Target, a putative tRNA (cytidine(34)-2'-O)-methyltransferase from Mycoplasmatota: MINNLDKIKQLNIVLYQPEIPYNTGNVARSCVAFNARLHLIRPYGFFLNDKRMIRAAVGYFEQAQLQEHDNFTSFLKTINNEDLVYFLTKEGSLNPHQIDFRFVEKKQIYLVFGQETKGLPVELLNQYKNYTVRIPVNEQLRSLNLSNSVVCLMYEVLRQNNFKGLVL

Starting minibinder: SPFDDMTAQELIDLIKALLRALGLGDDNGDPDDPFSFGDEDFADFTKRQKIIAIKMLIRFLRQ

A model of the two together, with the target as the first chain:
Amino acid sequence: MINNLDKIKQLNIVLYQPEIPYNTGNVARSCVAFNARLHLIRPYGFFLNDKRMIRAAVGYFEQAQLQEHDNFTSFLKTINNEDLVYFLTKEGSLNPHQIDFRFVEKKQIYLVFGQETKGLPVELLNQYKNYTVRIPVNEQLRSLNLSNSVVCLMYEVLRQNNFKGLVL
Amino acid sequence: SPFDDMTAQELIDLIKALLRALGLGDDNGDPDDPFSFGDEDFADFTKRQKIIAIKMLIRFLRQ
């Protein structure tokens, strides 16, 4: 499944129970652009009562690079002890620039994003409170749209790695 | 897979049956109603896309 170019794919984007197929599609496209892997954690909150929502979801599932997990516990079992896992939340204890995202051999980086309407479960955030990240925003704005938040974090990780594997 | 031998119309009929099982959309004959699902809404899907839709709807029935 993973070829030689995948040795430089040490960035993983994880969407917890995504609700809006349009956002998931945009994130998938960004992952392709930036050589990142995409993980989706079930159940999905997609509401399939609209023709356009169905068409978007079919399009995104057609992309074969997606990895699906039955639940968060199943996802965690795939992570090695040496991997970095950070959880994006408006109440995060860290900013992205404060975290060392430099790629280290055999060490994966996972950025976990919550549901569009609910974010990440409070129980999960309490369990991992020292691994929470907040994107700095204007004090009047609570959070960015999911796909914008993902691109912001991906860019910072890549900046710290001199955009390795991308065309400058 | 059991869907590989089905015709395009059989696949569309299955998609519509799964939508009804989920309590979603009936074909009311109005192509502009975003909540009404007729044959024409799936006619431009490839066979692969029809099969993906079926598998997706089955997953929603199970969750």
């Amino acid at each position: 499944m993973i070829n030689n170019l995948d040795k430089i794919k040490q960035l993983n984007i994880v969407l917890y129970q995504p609700e809006i197929p349009y956002n998931t599609g945009n994130v998938a496209r960004s992952c392709v652009a930036f050589n990142a892997r995409l993980h989706l954690i079930r159940p999905y909150g997609f509401f399939l009562n609209d023709k356009r929502m169905i068409r978007a979801a079919v399009g995104y599932f057609e992309q074969a690079q997606l990895q699906e997990h039955d639940n968060f516990t199943s996802f965690l079992k795939t992570i090695n002890n040496e991997d970095l896992v950070y959880f994006l939340t408006k109440e995060g204890s860290l900013n992205p620039h404060q975290i060392d995202f430099r790629f280290v051999e055999k060490k994966q980086i996972y950025l976990v994003f919550g549901q569009e309407t609910k974010g990440l479960p409070v129980e999960l955030l309490n369990q991992y409170k020292n691994y929470t990240v907040r994107i700095p925003v204007n004090e009047q704005l609570r959070s960015l749209n999911l796909s914008n938040s993902v691109v912001c974090l991906m860019y910072e990780v890549l900046r710290q790695n001199n955009f390795k594997g991308l065309v400058l | 897979s059991p869907f590989d031998d089905m015709t395009a119309q059989e696949l569309i009929d299955l998609i519509k049956a799964l939508l009804r099982a989920l309590g979603l959309g009936d074909d009311n004959g109005d192509p502009d109603d975003p909540f009404s699902f007729g044959d024409e809404d799936f006619a431009d899907f490839t066979k692969r896309q029809k099969i993906i839709a079926i598998k997706m709807l089955i997953r929603f029935l199970r969750q």

The target site combines helical residues from K51 to E62, loop residues from R42 to D50, and E68 on a strand. The binder meets it with a long loop and its second and third helices. All structures here are computed, and every effect on binding is a prediction, not a measurement.

## Round 1

L changes to Y at position 24 and S to T at position 36. In the binder's loop, L24 rests on target L48 and N49, and the S36 backbone hydrogen-bonds to target K51. With both mutations, predicted binding holds steady, and the incumbent stays. Y24 adds a hydrogen bond to the target's L48 backbone and reaches I54, while T36 keeps the backbone bond. Binder F37 loses most of its contacts, perhaps offsetting the gain.

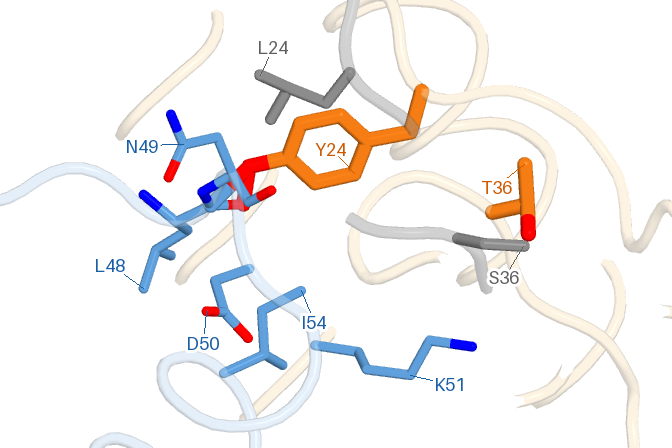
L to Y at 24 and S to T at 36 near target L48, N49, K51 and I54, with old side chains gray, new ones orange and target residues blue. Each close-up shows one of several predicted models, with close polar atoms joined by dashes; a bond that most other predictions lack is treated as absent in the text.

## Round 2

F becomes Q at position 37, Q becomes M at 49, and M becomes Y at 56. F37 lies against target N49, D50, K51 and I54; Q49 touches target V58 and hydrogen-bonds to E62; M56 covers target L48, A57 and F61. When these enter the incumbent, predicted binding is weakened. The variant cannot be placed reliably, so the cause is unclear.

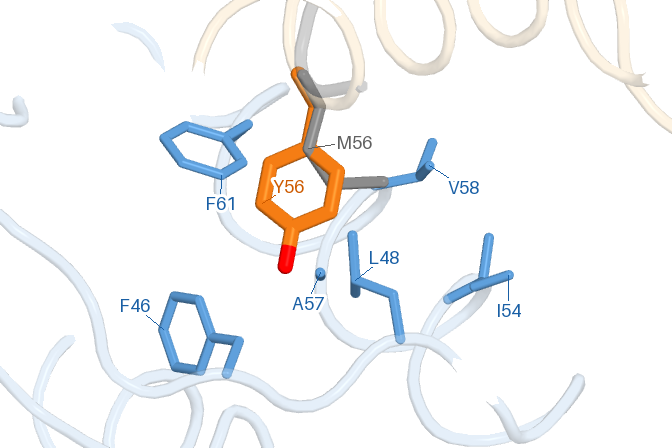
M to Y at 56, overlaid on the earlier pose near target L48, A57 and F61.

## Round 3

L becomes V at position 57, where the third-helix leucine only grazes target L48. With valine, the modeled complex seems far more tightly bound, and this becomes the incumbent. V57 sits against target L48, while binder P34 gains target R52 and binder M56 gains target I54. The shorter side chain probably lets the surfaces settle together.

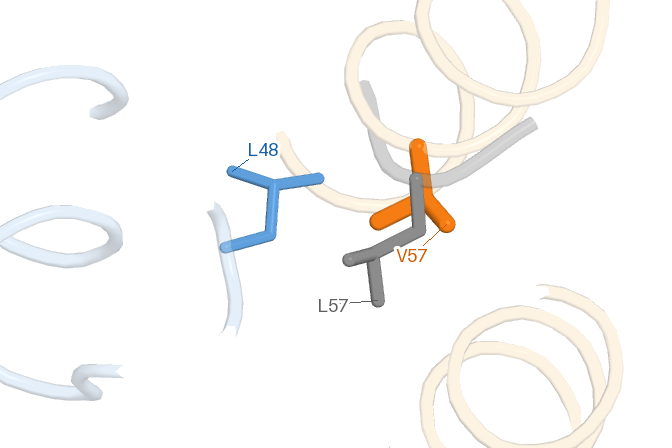
L to V at 57 beside target L48.

## Round 4

F becomes W at position 37 and F becomes K at 45. F37 contacts target N49, K51 and I54, and F45 lies on target R55 and V58. With this pair, predicted binding weakens sharply, and no dependable pose emerges. Tryptophan may be too bulky, or lysine repelled by target R55.

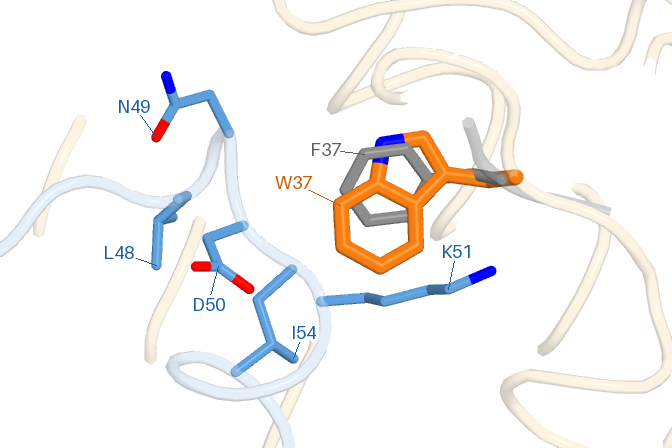
F to W at 37, overlaid on the earlier pose near target N49, K51 and I54.

## Round 5

F becomes Y at position 35 and R becomes K at 59. F35 rests on target N49 and D50, and R59 sits near the like-charged target R42. When both are introduced, predicted binding is improved, giving a new incumbent. Y35 keeps the same partners, while K59 forms a salt bridge with target E68 and avoids R42. Better charge pairing is plausible, though either mutation could contribute.

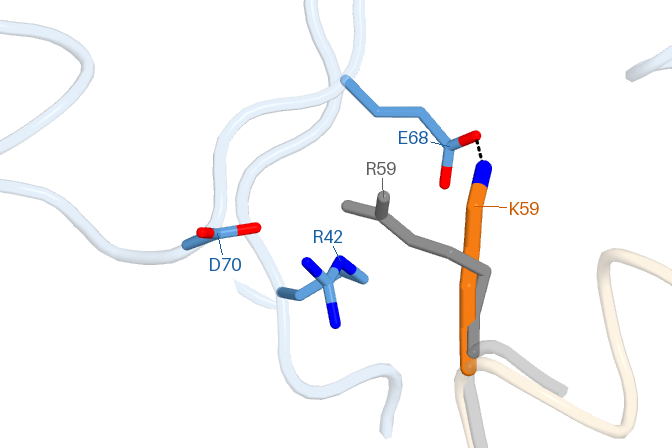
R to K at 59 with target R42 and E68.

## Round 6

L becomes I at position 24, which contacts target L48 and N49. With isoleucine, the modeled complex seems more loosely bound, so the mutation is dropped. I24 has the same partners, leaving the loss unexplained.

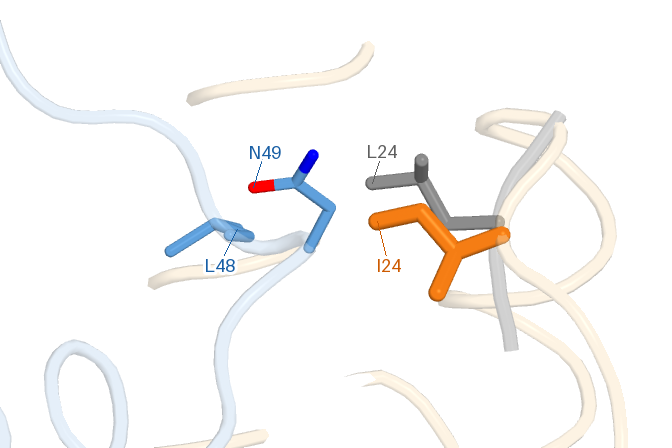
L to I at 24 beside target L48 and N49.

## Round 7

Y becomes K at position 35, R becomes N at 48, and Q becomes M at 63. Y35 covers target N49 and D50, R48 binds target E62 through a salt bridge and a bond to its backbone, and Q63 brushes target P43 and Y44. With all three, predicted binding weakens greatly. K35 hardly reaches N49, N48 has just a hydrogen bond to E62, and M63 finds no stable partner. Losing the ring and the salt bridge may both matter.

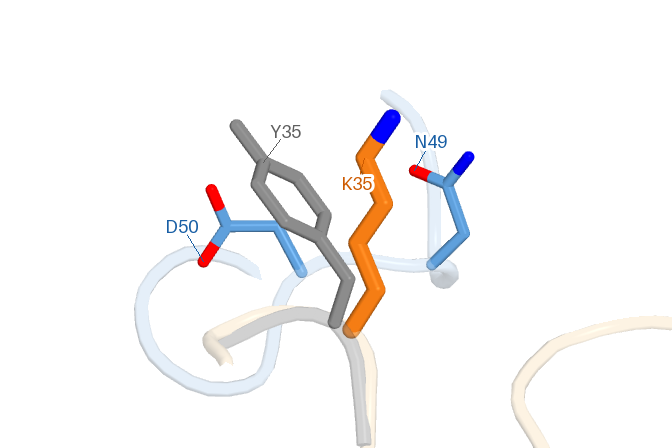
Y to K at 35 near target N49 and D50.

## Round 8

A becomes L at position 53, where the third-helix alanine just reaches target V58. When leucine is introduced, predicted binding is essentially unchanged, and the incumbent stands. L53 contacts target I54 and V58, but binder L19 and M56 lose I54, suggesting an even trade in hydrophobic packing.

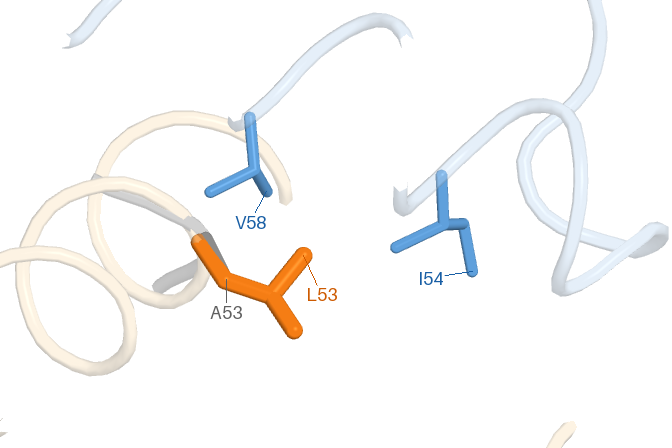
A to L at 53 with target I54 and V58.

## Round 9

F becomes Y at position 45, the loop residue lying on target R55 and V58. With tyrosine, the modeled complex seems much more loosely bound, and it is set aside. Y45 adds a hydrogen bond to the target's R55 backbone, but binder P34, R48 and I52 each lose an interaction. In this setting, accommodating the hydroxyl may shift the interface.

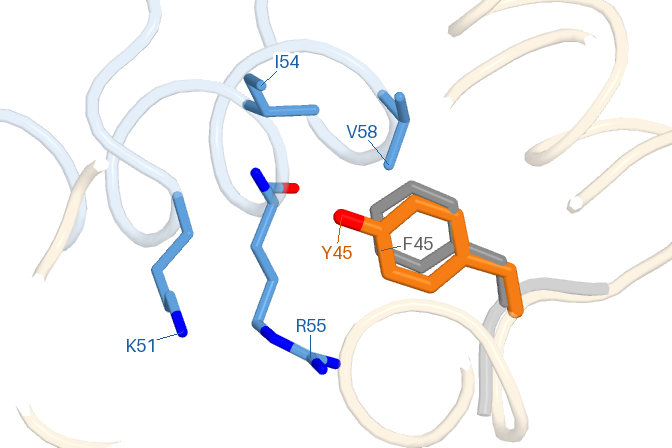
F to Y at 45 near target R55 and V58, with the old binder overlaid on the new pose.

## Round 10

R becomes Y at position 48, where the third-helix arginine engages the side chain and backbone of target E62. With this mutation, predicted binding weakens substantially. Y48 touches E62 but makes neither the salt bridge nor the hydrogen bond, which likely explains the loss.

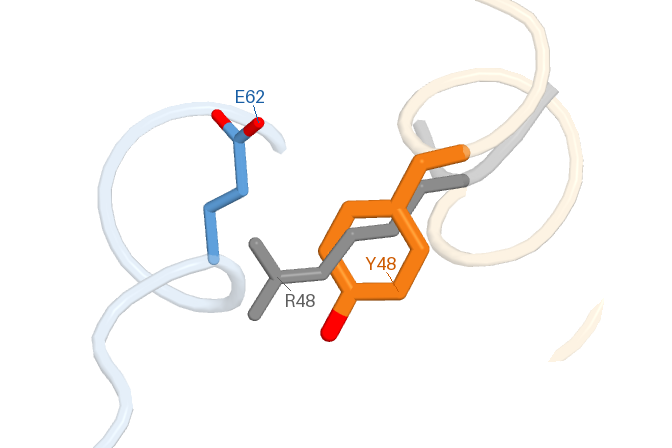
R to Y at 48 beside target E62.

## Round 11

S becomes A at position 36 and R becomes Y at 48. The S36 backbone bonds to target K51, and R48 pairs with target E62. When both are introduced, predicted binding is greatly weakened. A36 preserves the backbone bond, while Y48 again merely rests on E62. Round 10 suggests the tyrosine is enough to account for this.

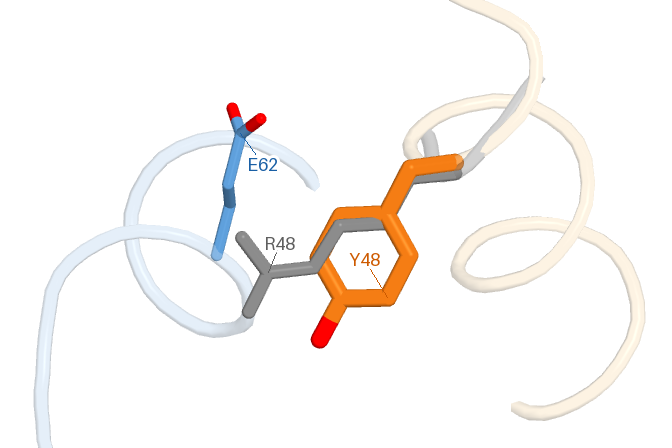
R to Y at 48 with target E62.

## Round 12

Q becomes E at position 49 and K becomes R at 59. Q49 touches target V58 and hydrogen-bonds to E62, and K59 pairs with target E68. With these mutations, the modeled complex seems far more loosely bound, and its pose is uncertain. Repulsion is possible at both places: E49 would face target E62, and R59 could approach target R42.

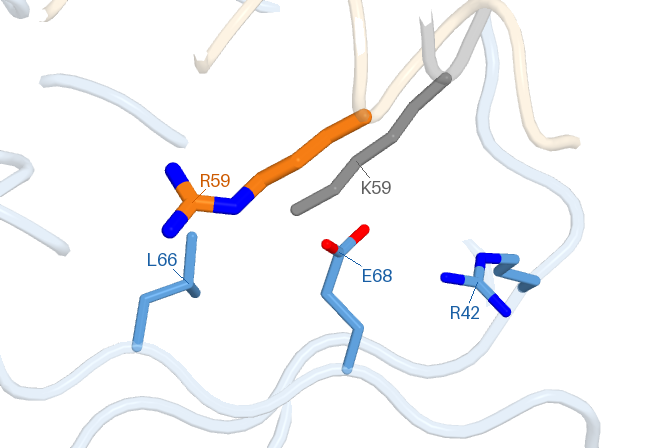
K to R at 59 near target R42 and E68.

## Round 13

Y becomes N at position 35, A becomes V at 53, and V becomes L at 57. These residues respectively cover target N49 and D50, graze target V58, and contact target L48. With all three, predicted binding weakens sharply. N35 trades ring packing for a hydrogen bond to the target's N49 backbone, V53 reaches target I54 and V58, and L57 hardly touches target L48. The contacts gained in round 3 vanish, making leucine a suspect, though not an isolated one.

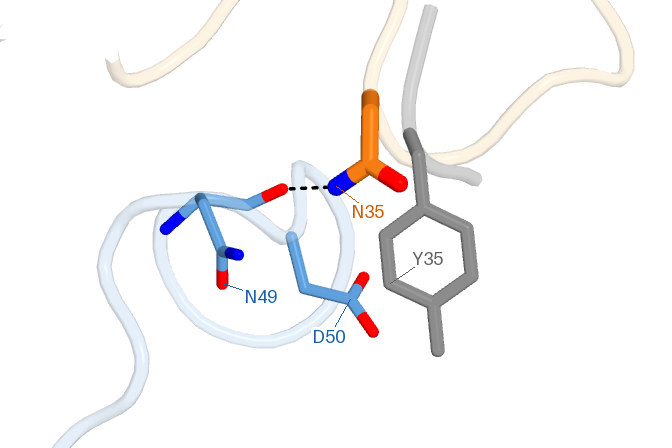
Y to N at 35 near target N49 and D50.

## Round 14

D becomes Q at position 44, F becomes Y at 45, and A becomes L at 53. D44, in the second helix, forms a salt bridge with target R55; F45 lies on target R55 and V58; A53 grazes V58. When these are introduced, predicted binding is improved, and all three carry forward.

Q44 both hydrogen-bonds to and lies along target R55, and L53 contacts target I54 and V58. Y45 keeps the ring's partners without the backbone bond of round 9. Alone, Y45 was predicted to hurt and L53 to be neutral, so the gain may come from Q44 or from the combination.

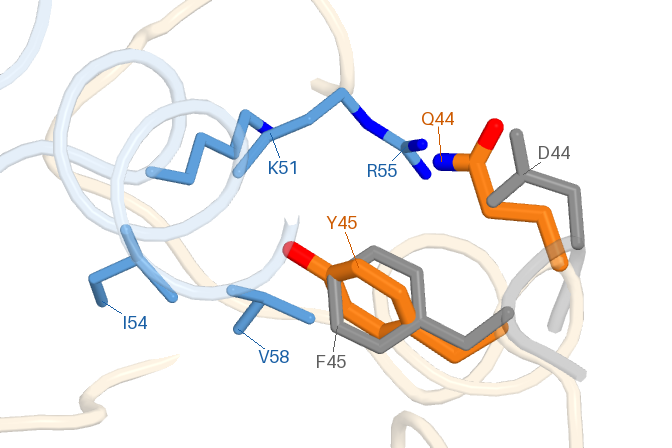
F to Y at 45 and D to Q at 44 with target R55 and V58.

## Round 15

Y becomes R at position 35 and K becomes R at 59. Y35 rests on target N49 and D50, and K59 pairs with target E68. With two arginines, the modeled complex seems much more loosely bound. R35 scarcely reaches N49, and R59 keeps the salt bridge but presses against target R42. Lost packing and repulsion could each contribute.

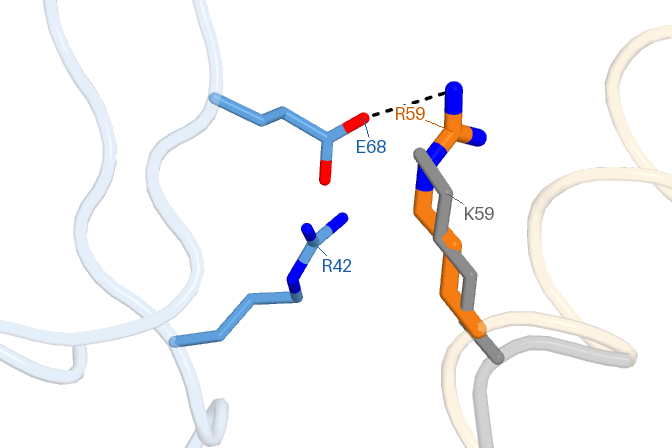
K to R at 59 with target R42 and E68.

## Round 16

R becomes Y at position 48 and F becomes I at 60. R48 touches target E62 and bonds to its backbone, while F60 spans target Y44, F46 and L48. With this pair, predicted binding weakens greatly, with no trustworthy pose. Y48 already fared poorly alone, so the effect of I60 is unknown.

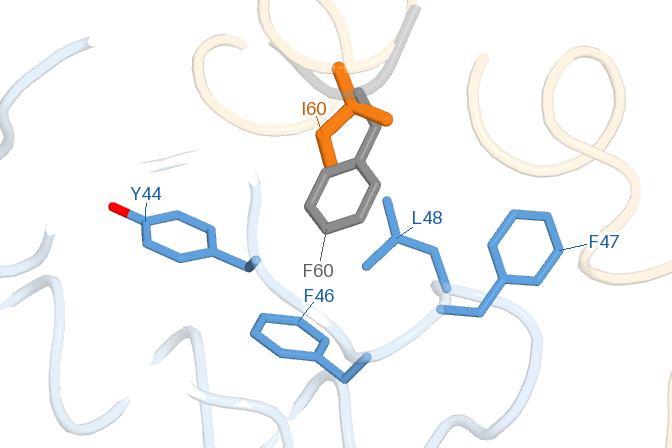
F to I at 60, overlaid on the earlier pose near target Y44, F46 and L48.

## Round 17

D becomes L at position 41, where the second-helix aspartate forms a salt bridge with target K51. When leucine is introduced, predicted binding is severely weakened, and the binder cannot be placed with confidence. Leucine cannot balance the lysine's charge, a likely cause.

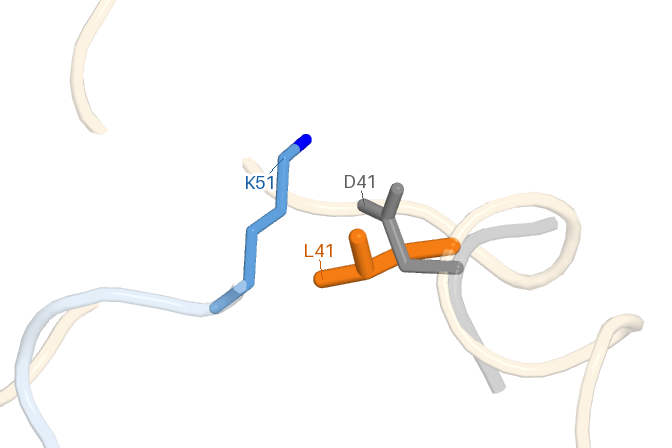
D to L at 41, overlaid on the earlier pose beside target K51.

## What the target wants

The best design, from round 14, carries Y35, Q44, Y45, L53, V57 and K59. It has a confidently modeled interface and is predicted to bind far better than the start.

Final sequence: SPFDDMTAQELIDLIKALLRALGLGDDNGDPDDPYSFGDEDFAQYTKRQKIILIKMVIKFLRQ

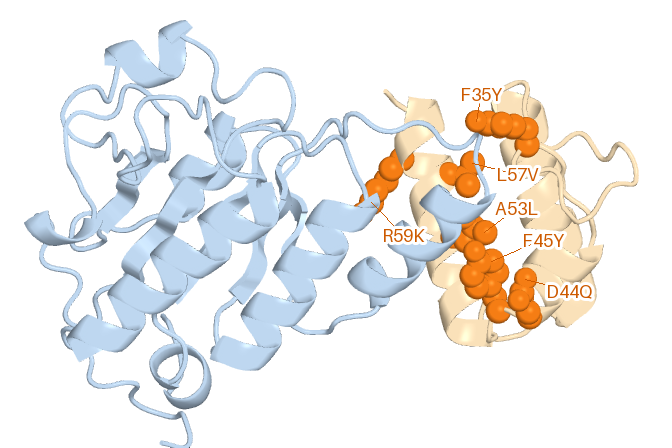
The final complex, with the target pale blue, the binder pale orange and side chains that differ from the start as orange spheres.

The predictions favor a binder loop that surrounds target K51 with backbone hydrogen bonds from positions 31, 33, 34 and 36, backed by aspartate at 41. They also favor arginine at 48 and glutamine at 49 facing target E62, and lysine at 59 reaching target E68.

For packing, the clearest preference is valine over leucine at 57, against target L48. The best design also keeps leucine at 24, aromatic rings at 35, 37 and 60, and I52 and M56 on the target's hydrophobic helix face, though most were never changed alone. Tyrosine at 45, over target R55 and V58, is supported only alongside Q44 and L53.

The predictions argue against leucine at 41, tyrosine at 48 and isoleucine at 24. With less certainty, they discourage giving up the ring at 35, or placing like charges near target R42 and E62.